Biochemist: The target is a sulfocyanin-like C-terminal domain-containing protein from Gemmatimonadota.

Target sequence: MKKRFTLVSVLASTALIACGGGEPAQTSDSAGSAGAMAAPAAAPPPAMGEMTMPSWFQVDNEARTVSMTITAGSTTENNNWNFNGVTKGAMTITVPEGYTVTVELVNNDPIMAHSLGISTETSSFSGAPEPVPAFPGAITENPTSMVDATMPGETESIQFIVNQAGNYSMMCYTPGHALTGMWVYFNVSADGSVGVQQ

Starting minibinder: QPETDAELPPEERMASFIQKEMHRKQMVMELSKVVPLTREDTKKIERKMLELKDLNIPIFIEKMSAYLKEFKARKLRRQ

This is the structural model for those sequences.
């Protein structure tokens, strides 16, 4: 088994001051100079069940970290094209703004490559998605590759800072997979909410 | 009948691509029952899929099946 750990430490230069100084805003166009930089807010996720802390989801509020294990093909649902057995946004993962998030992607599909990233698109996806994550480093390596992504039996870890509250998705970037339902909601909360809803 | 999906609308080409991946997955699962597949074997098979990805579904199945038969034969001769 090969483990690929993709750590993209945000360079201080991106400081990420945070692009977060920005409000979560829905803007409709190429407004003036500053408006061209505004990221559109994703639509709020559907109402879902109670917030829980499943065994694969760990929070450390003192360290301001969240870690989780996401298994591609955890079940045979949707030809193994699922995250932890879930498809089509039937789960919402919520992490607090400003936290460092670590995701360990485990590929349990015996045949197909998978990938994982955080996207500003929700509920509607291209069959050939662009590999541009919502946050720097929030995507696995070679995410659209069918031969060099997270291959069967492999594990790949990514780490990123969620510096902008809003509604996002966690999706597979392998061609056709998100279009066919391999995605869940990923929220970054402004109020400190954290956990998983199904 | 066209031998490739090149003239299909984009949505139909993607649907055809997804069907071909599912056919390939089934064929490779059957192969894996009789020969162990290494990481490099998996990559070779996926590269063959990419080479054939624009063929229509019947021709894709024919050519992919023929490739996997020969792949199996080569693996068994080396055992």
């Amino acid at each position: 088994m090969k483990k690929r750990f993709t750590l993209v430490s945000v360079l201080a230069s991106t400081a990420l001051i945070a692009c977060g100084g920005g409000e979560p805003a829905q803007t409709s166009d190429s407004a003036g100079s500053a408006g061209a930089m505004a990221a559109p807010a994703a639509a709020p996720p559907p109402a879902m069940g109670e917030m829980t802390m499943p065994s694969w989801f760990q929070v450390d509020n003192e360290a301001r970290t969240v870690s989780m294990t996401i298994t591609a093909g955890s079940t045979t649902e949707n030809n193994n094209w699922n995250f932890n057995g879930v498809t089509k946004g039937a789960m919402t993962i919520t992490v607090p703004e400003g936290y460092t998030v670590t995701v360990e992607l485990v590929n349990n599909d015996p045949i197909m490559a998978h990938s994982l990233g955080i996207s500003t698109e929700t509920s509607s996806f291209s069959g050939a998605p662009e590999p541009v994550p919502a946050f720097p480093g929030a995507i696995t390596e070679n995410p659209t590759s069918m031969v060099d992504a997270t291959m069967p039996g492999e594990t790949e870890s990514i780490q990123f800072i969620v510096n902008q509250a809003g509604n996002y998705s966690m999706m597979c970037y392998t061609p056709g997979h998100a279009l066919t339902g391999m995605w869940v909601y990923f929220n970054v909360s402004a109020d400190g909410s954290v956990g998983v809803q199904q | 009948q066209p031998e490739t999906d090149a003239e299909l609308p984009p949505e139909e080409r993607m649907a055809s691509f997804i069907q071909k991946e599912m056919h390939r997955k089934q064929m490779v699962m059957e192969l894996s029952k009789v020969v162990p597949l290494t990481r490099e074997d998996t990559k070779k098979i996926e590269r063959k899929m990419l080479e054939l990805k624009d063929l229509n579904i019947p021709i894709f199945i024919e050519k992919m099946s023929a490739y996997l038969k020969e792949f199996k034969a080569r693996k068994l001769r080396r055992q």

Structural biologist: All structures and binding effects here are computed, and experiments would have to confirm them.

Biochemist: What does p.Phe17Leu do to the binder?

Structural biologist: Phe17, in helix 1, rests against the target's Met146 and Pro175. Predicted binding is far weaker with leucine, which only grazes Pro175. The smaller side chain probably cannot span the nonpolar surface that the ring covers. The starting design remains our template, the best so far.

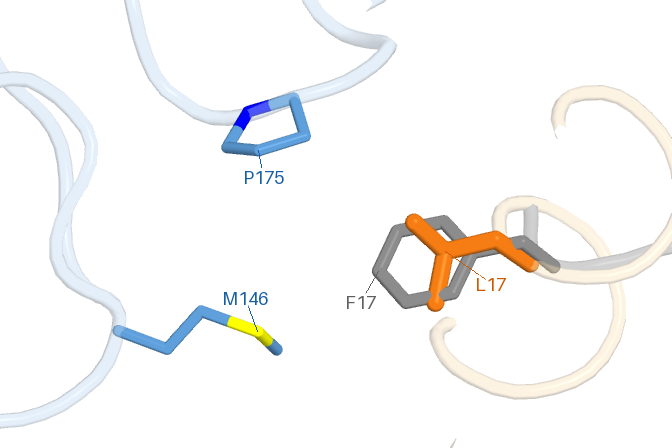
Binder p.Phe17Leu beside Met146 and Pro175, with the old side chain gray, the new one orange and target residues blue. In every panel, a dashed line is a polar contact in that particular model; a bond that most other predictions lack is treated as absent in the text.

Biochemist: And p.Glu21Gln, one turn along?

Structural biologist: Glu21 lies against the target's Met112 and Met146. The modelled interaction gets much stronger, and this variant becomes the template. Glutamine keeps both contacts, reaches target Trp81, and hydrogen-bonds to His177 and the backbone of Pro175. Binder Met49 also meets Met146. Unlike a carboxylate, an amide can donate a hydrogen bond to a backbone carbonyl, and it likely costs less to bury among nonpolar neighbours.

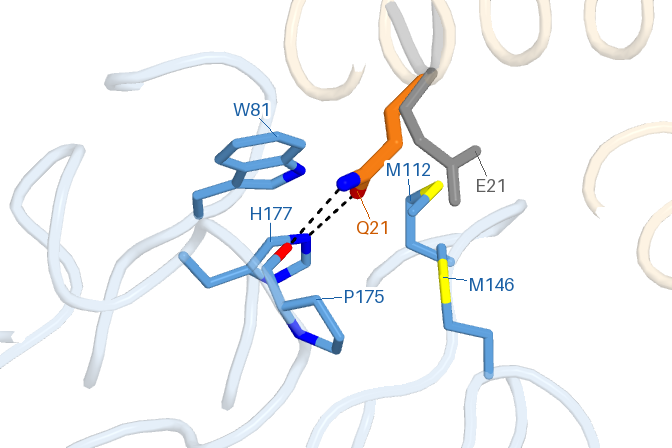
Replacement p.Glu21Gln with target Trp81, Met112, Met146, Pro175 and His177, the old binder overlaid on the new pose.

Biochemist: What about p.Arg39Lys in helix 2?

Structural biologist: Arg39 forms a salt bridge with target Glu154. The variant ranks about the same, so arginine stays. Lysine preserves the bridge and touches target Met151, suggesting that either positive side chain fits.

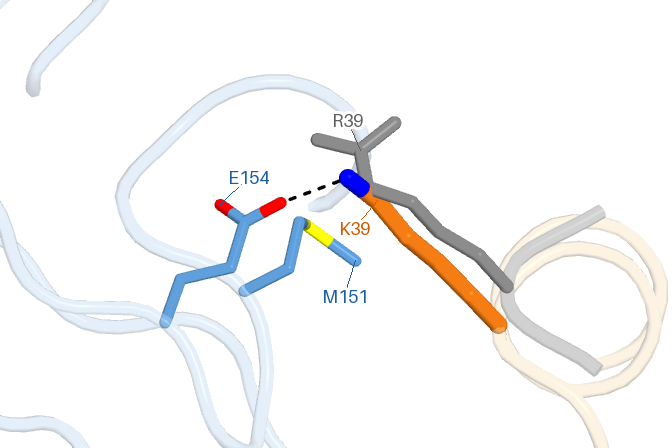
Replacement p.Arg39Lys near target Met151 and Glu154.

Biochemist: How does p.Lys25Tyr fare?

Structural biologist: From helix 1, Lys25 pairs with the target's Asp109, hydrogen-bonds to Asn80 and the Asn79 backbone, and leans on Ile111. Tyrosine is expected to hurt and is not kept. It still engages Asn80 and Ile111, and binder Arg39 gains packing against Glu154, but the Asp109 salt bridge and the backbone bond disappear. This polar site seems to prefer a flexible, positive side chain.

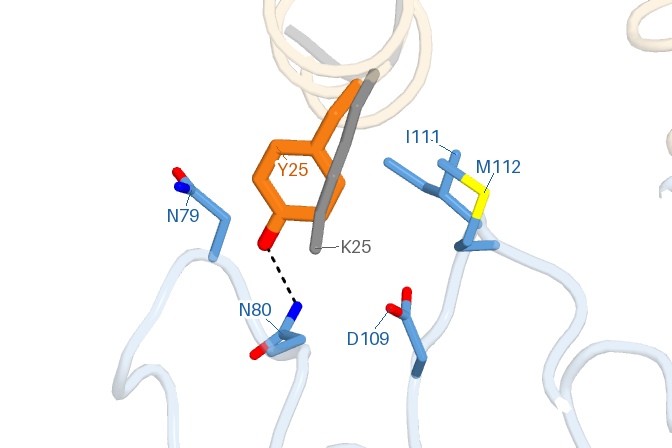
Replacement p.Lys25Tyr among target Asn79, Asn80, Asp109, Ile111 and Met112.

Biochemist: What happens with p.Glu46Gln?

Structural biologist: Glu46, in helix 2, sits against target Met146 and Val147. Predicted binding is essentially unchanged, and the template stands. Glutamine holds both contacts, although binder Met49 loses touch with Met146. The negative charge itself looks dispensable.

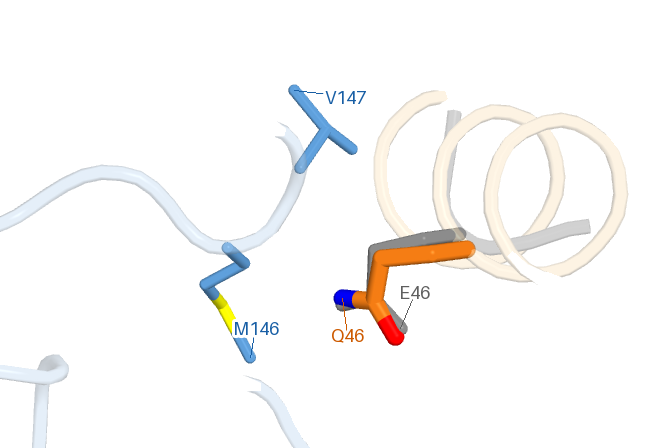
Replacement p.Glu46Gln beside target Met146 and Val147.

Biochemist: And p.Met22Ile, back in helix 1?

Structural biologist: In the template, Met22 contacts target Trp81. This variant ranks better, so Ile22 joins Gln21 in the template. Isoleucine touches both Trp81 and Asn79. Its compact, branched shape may fit this loop more snugly than flexible methionine does.

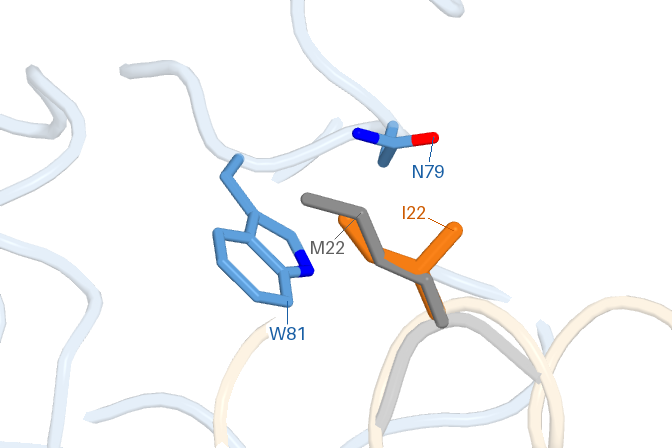
Replacement p.Met22Ile with target Asn79 and Trp81.

Biochemist: What does p.Glu46Met do?

Structural biologist: The glutamate still lies against target Met146 and Val147. Methionine is far inferior by the score and is dropped. It leaves both partners for target Ile111, and contacts change across the interface. Despite some gains, binder Arg39 loses its salt bridge, while Lys25 and Met29 lose packing against target Asn80 and Pro110, respectively. A nonpolar side chain here may pull the helices into a less favorable arrangement.

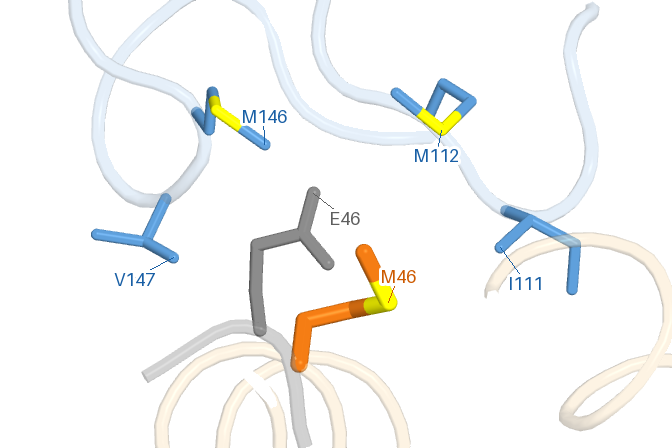
Replacement p.Glu46Met among target Ile111, Met112, Met146 and Val147.

Biochemist: And p.Glu46Leu?

Structural biologist: It replaces the same glutamate beside Met146 and Val147. The modelled interaction gets much weaker, so Glu46 stays. Leucine also moves to target Ile111, with the same changes elsewhere. Since glutamine is tolerated, polarity probably matters more here than charge.

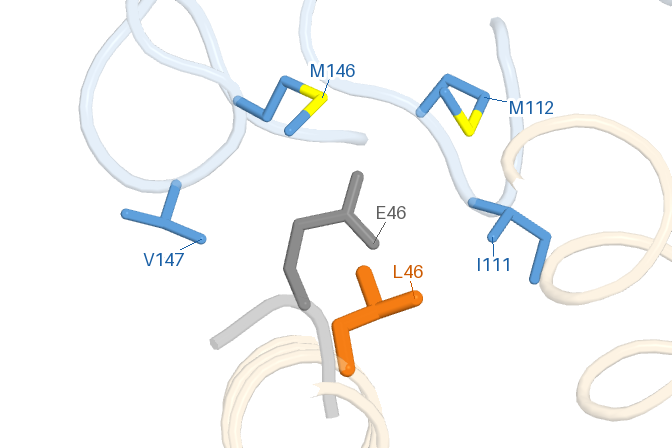
Replacement p.Glu46Leu among target Ile111, Met112, Met146 and Val147.

Biochemist: How about p.Ile61Leu in helix 3?

Structural biologist: Ile61 has no lasting contact with the target. The variant ranks level with the template and is not adopted. Leucine makes no such contact either, and presumably serves the helix equally well.

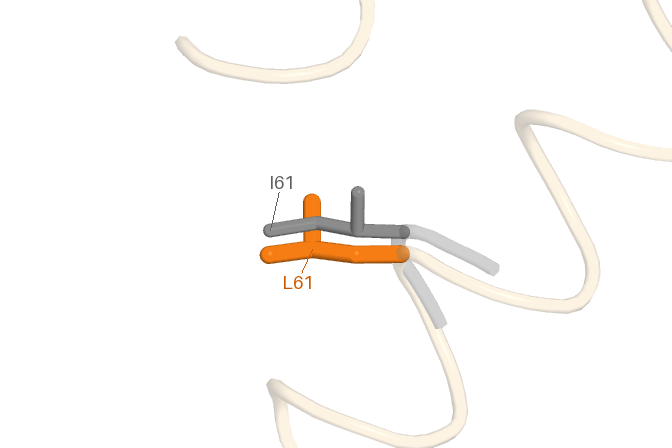
Replacement p.Ile61Leu, with no target residue near enough to show.

Biochemist: What comes of p.Arg39Ser?

Structural biologist: Arg39 both rests against target Glu154 and pairs with its charge. Predicted binding hardly moves, and the template is retained. Serine has no persistent target contact, so that salt bridge apparently contributes little, as is common when water competes for the charges.

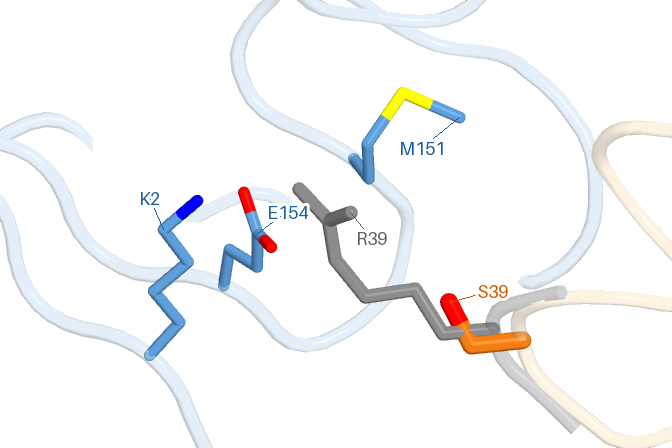
Replacement p.Arg39Ser near target Lys2, Met151 and Glu154.

Biochemist: And p.Arg39Lys, now that the template carries Ile22?

Structural biologist: Arginine's partner is still target Glu154. The two designs are comparable by the score, so arginine remains. Lysine keeps the salt bridge, though the serine variant suggests that it need not.

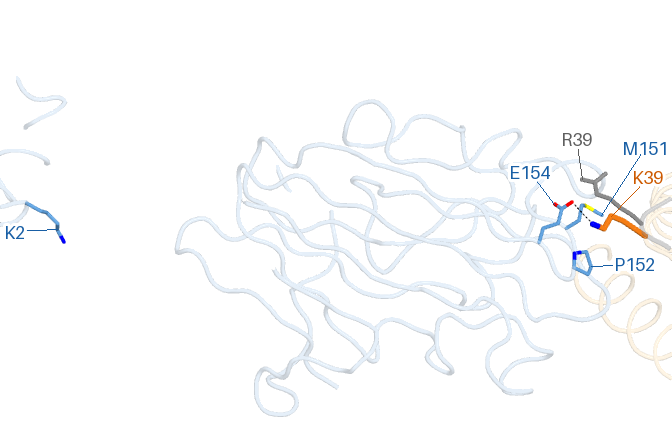
Replacement p.Arg39Lys near target Lys2, Met151, Pro152 and Glu154.

Biochemist: What about p.Glu7Gly?

Structural biologist: Glu7 lies in a binder loop without a regular partner on the target. Glycine is expected neither to help nor to hurt, and is left out. It finds no partner either, which likely explains the indifference.

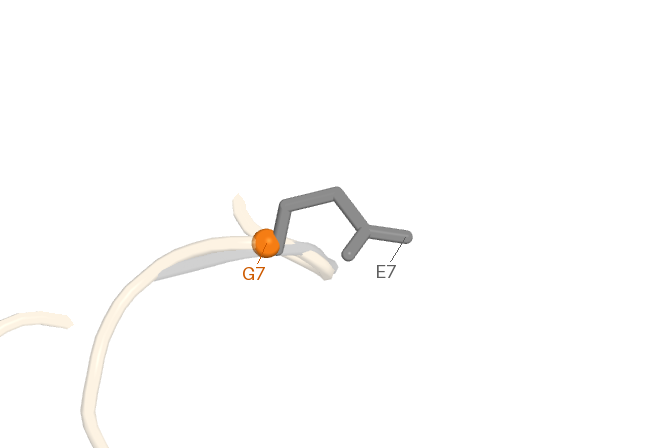
Replacement p.Glu7Gly, with no target residue within drawing range.

Biochemist: How does p.Ile22Tyr compare?

Structural biologist: Ile22 nestles against target Asn79 and Trp81. Tyrosine ranks far worse, leaving the template as it is. It touches the same pair, but binder Lys25 loses packing against target Asn80 and Met112. The bulky ring may disturb the fit of the next helical turn.

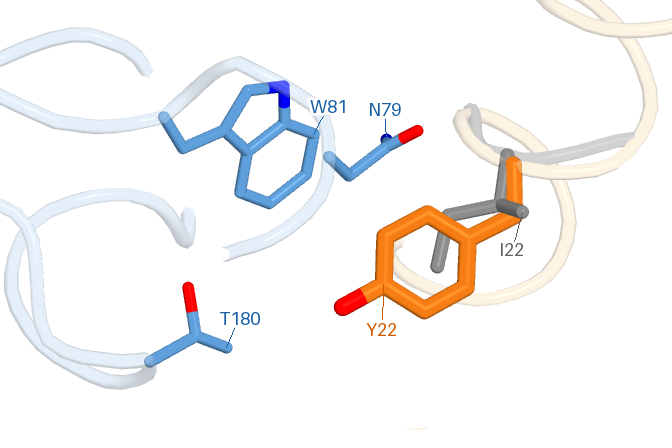
Replacement p.Ile22Tyr with target Asn79, Trp81 and Thr180, the old binder overlaid on the new pose.

Biochemist: And p.Leu50Ile?

Structural biologist: Leu50, in helix 2, meets target Met146. The modelled interaction is about as strong as before, so leucine stays. Isoleucine only brushes Met146, suggesting that close packing here is optional.

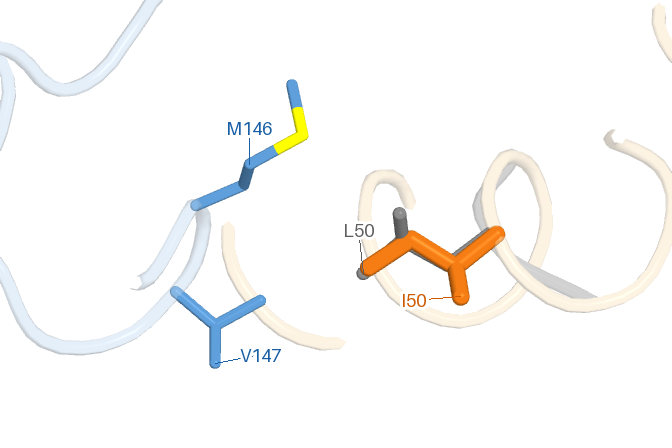
Replacement p.Leu50Ile beside target Met146 and Val147.

Biochemist: What does p.Ile22Thr do?

Structural biologist: Again, isoleucine starts against target Asn79 and Trp81. Predicted binding is weaker, and Ile22 is retained. Threonine loses Trp81 and scarcely reaches Asn79, while binder Lys25 and Met29 lose target Met112 and Pro110, respectively. Although branched like isoleucine, threonine is probably too small and polar to cover the tryptophan.

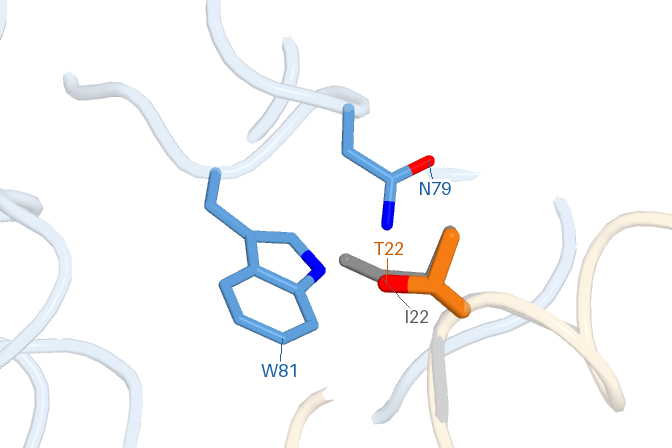
Replacement p.Ile22Thr with target Asn79 and Trp81.

Biochemist: What happens with p.Ile18Lys?

Structural biologist: Ile18, in helix 1, lies against target Trp81 and Gly176. Lysine is expected to hurt greatly and is not kept. The binder adopts a different pose, in which Lys18 only skims target Ile111. Burying a charge against the tryptophan is likely too costly for the original arrangement.

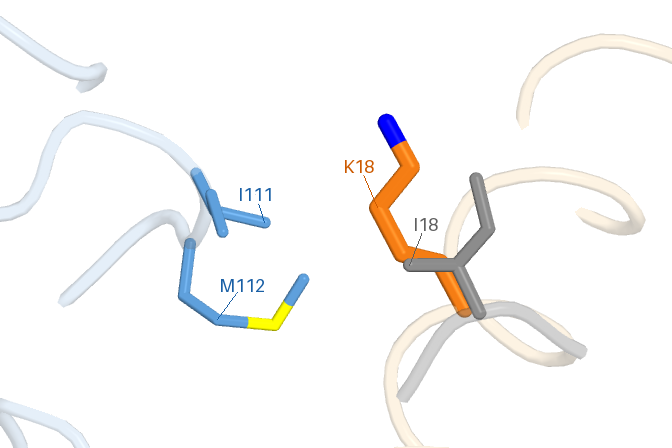
Replacement p.Ile18Lys with target Ile111 and Met112, the old binder overlaid on the new pose.

Biochemist: Which design comes out best overall?

Structural biologist: The p.Glu21Gln/p.Met22Ile variant, which ranks far better than the start and has a confidently predicted interface.

Its sequence is: QPETDAELPPEERMASFIQKQIHRKQMVMELSKVVPLTREDTKKIERKMLELKDLNIPIFIEKMSAYLKEFKARKLRRQ

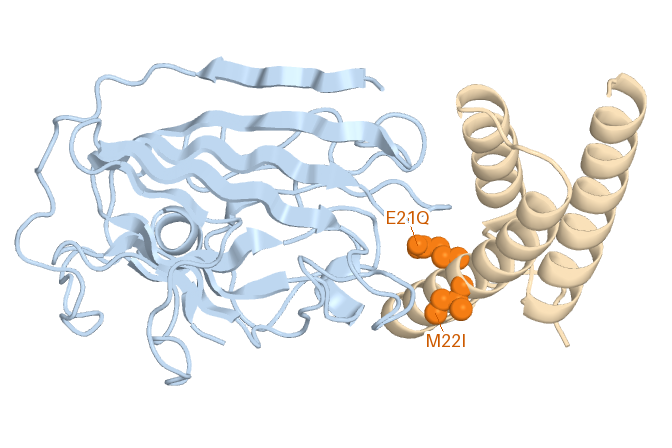
The final complex, with the target pale blue, the binder pale orange and the p.Glu21Gln/p.Met22Ile side chains as orange spheres.

Biochemist: So what does this target want from a binder?

Structural biologist: The predictions favor a helix 1 closely fitted to a site made mostly of loops. That means an aromatic ring at binder position 17 against target Met146, a nonpolar residue at 18 against Trp81, and a neutral amide at 21 bonding to His177 and the Pro175 backbone. Position 22 does best with a medium-sized, branched hydrophobic residue, and 25 with lysine reaching target Asp109. In helix 2, position 46 favors a polar side chain, charged or not.

Binder positions 7, 39, 50 and 61 tolerate the replacements tried. The predictions argue against shrinking Phe17, placing a charge at 18 or 21, using a bulky ring or small polar residue at 22, trading Lys25 for tyrosine, or making 46 hydrophobic, however nonpolar its neighbours on the target look.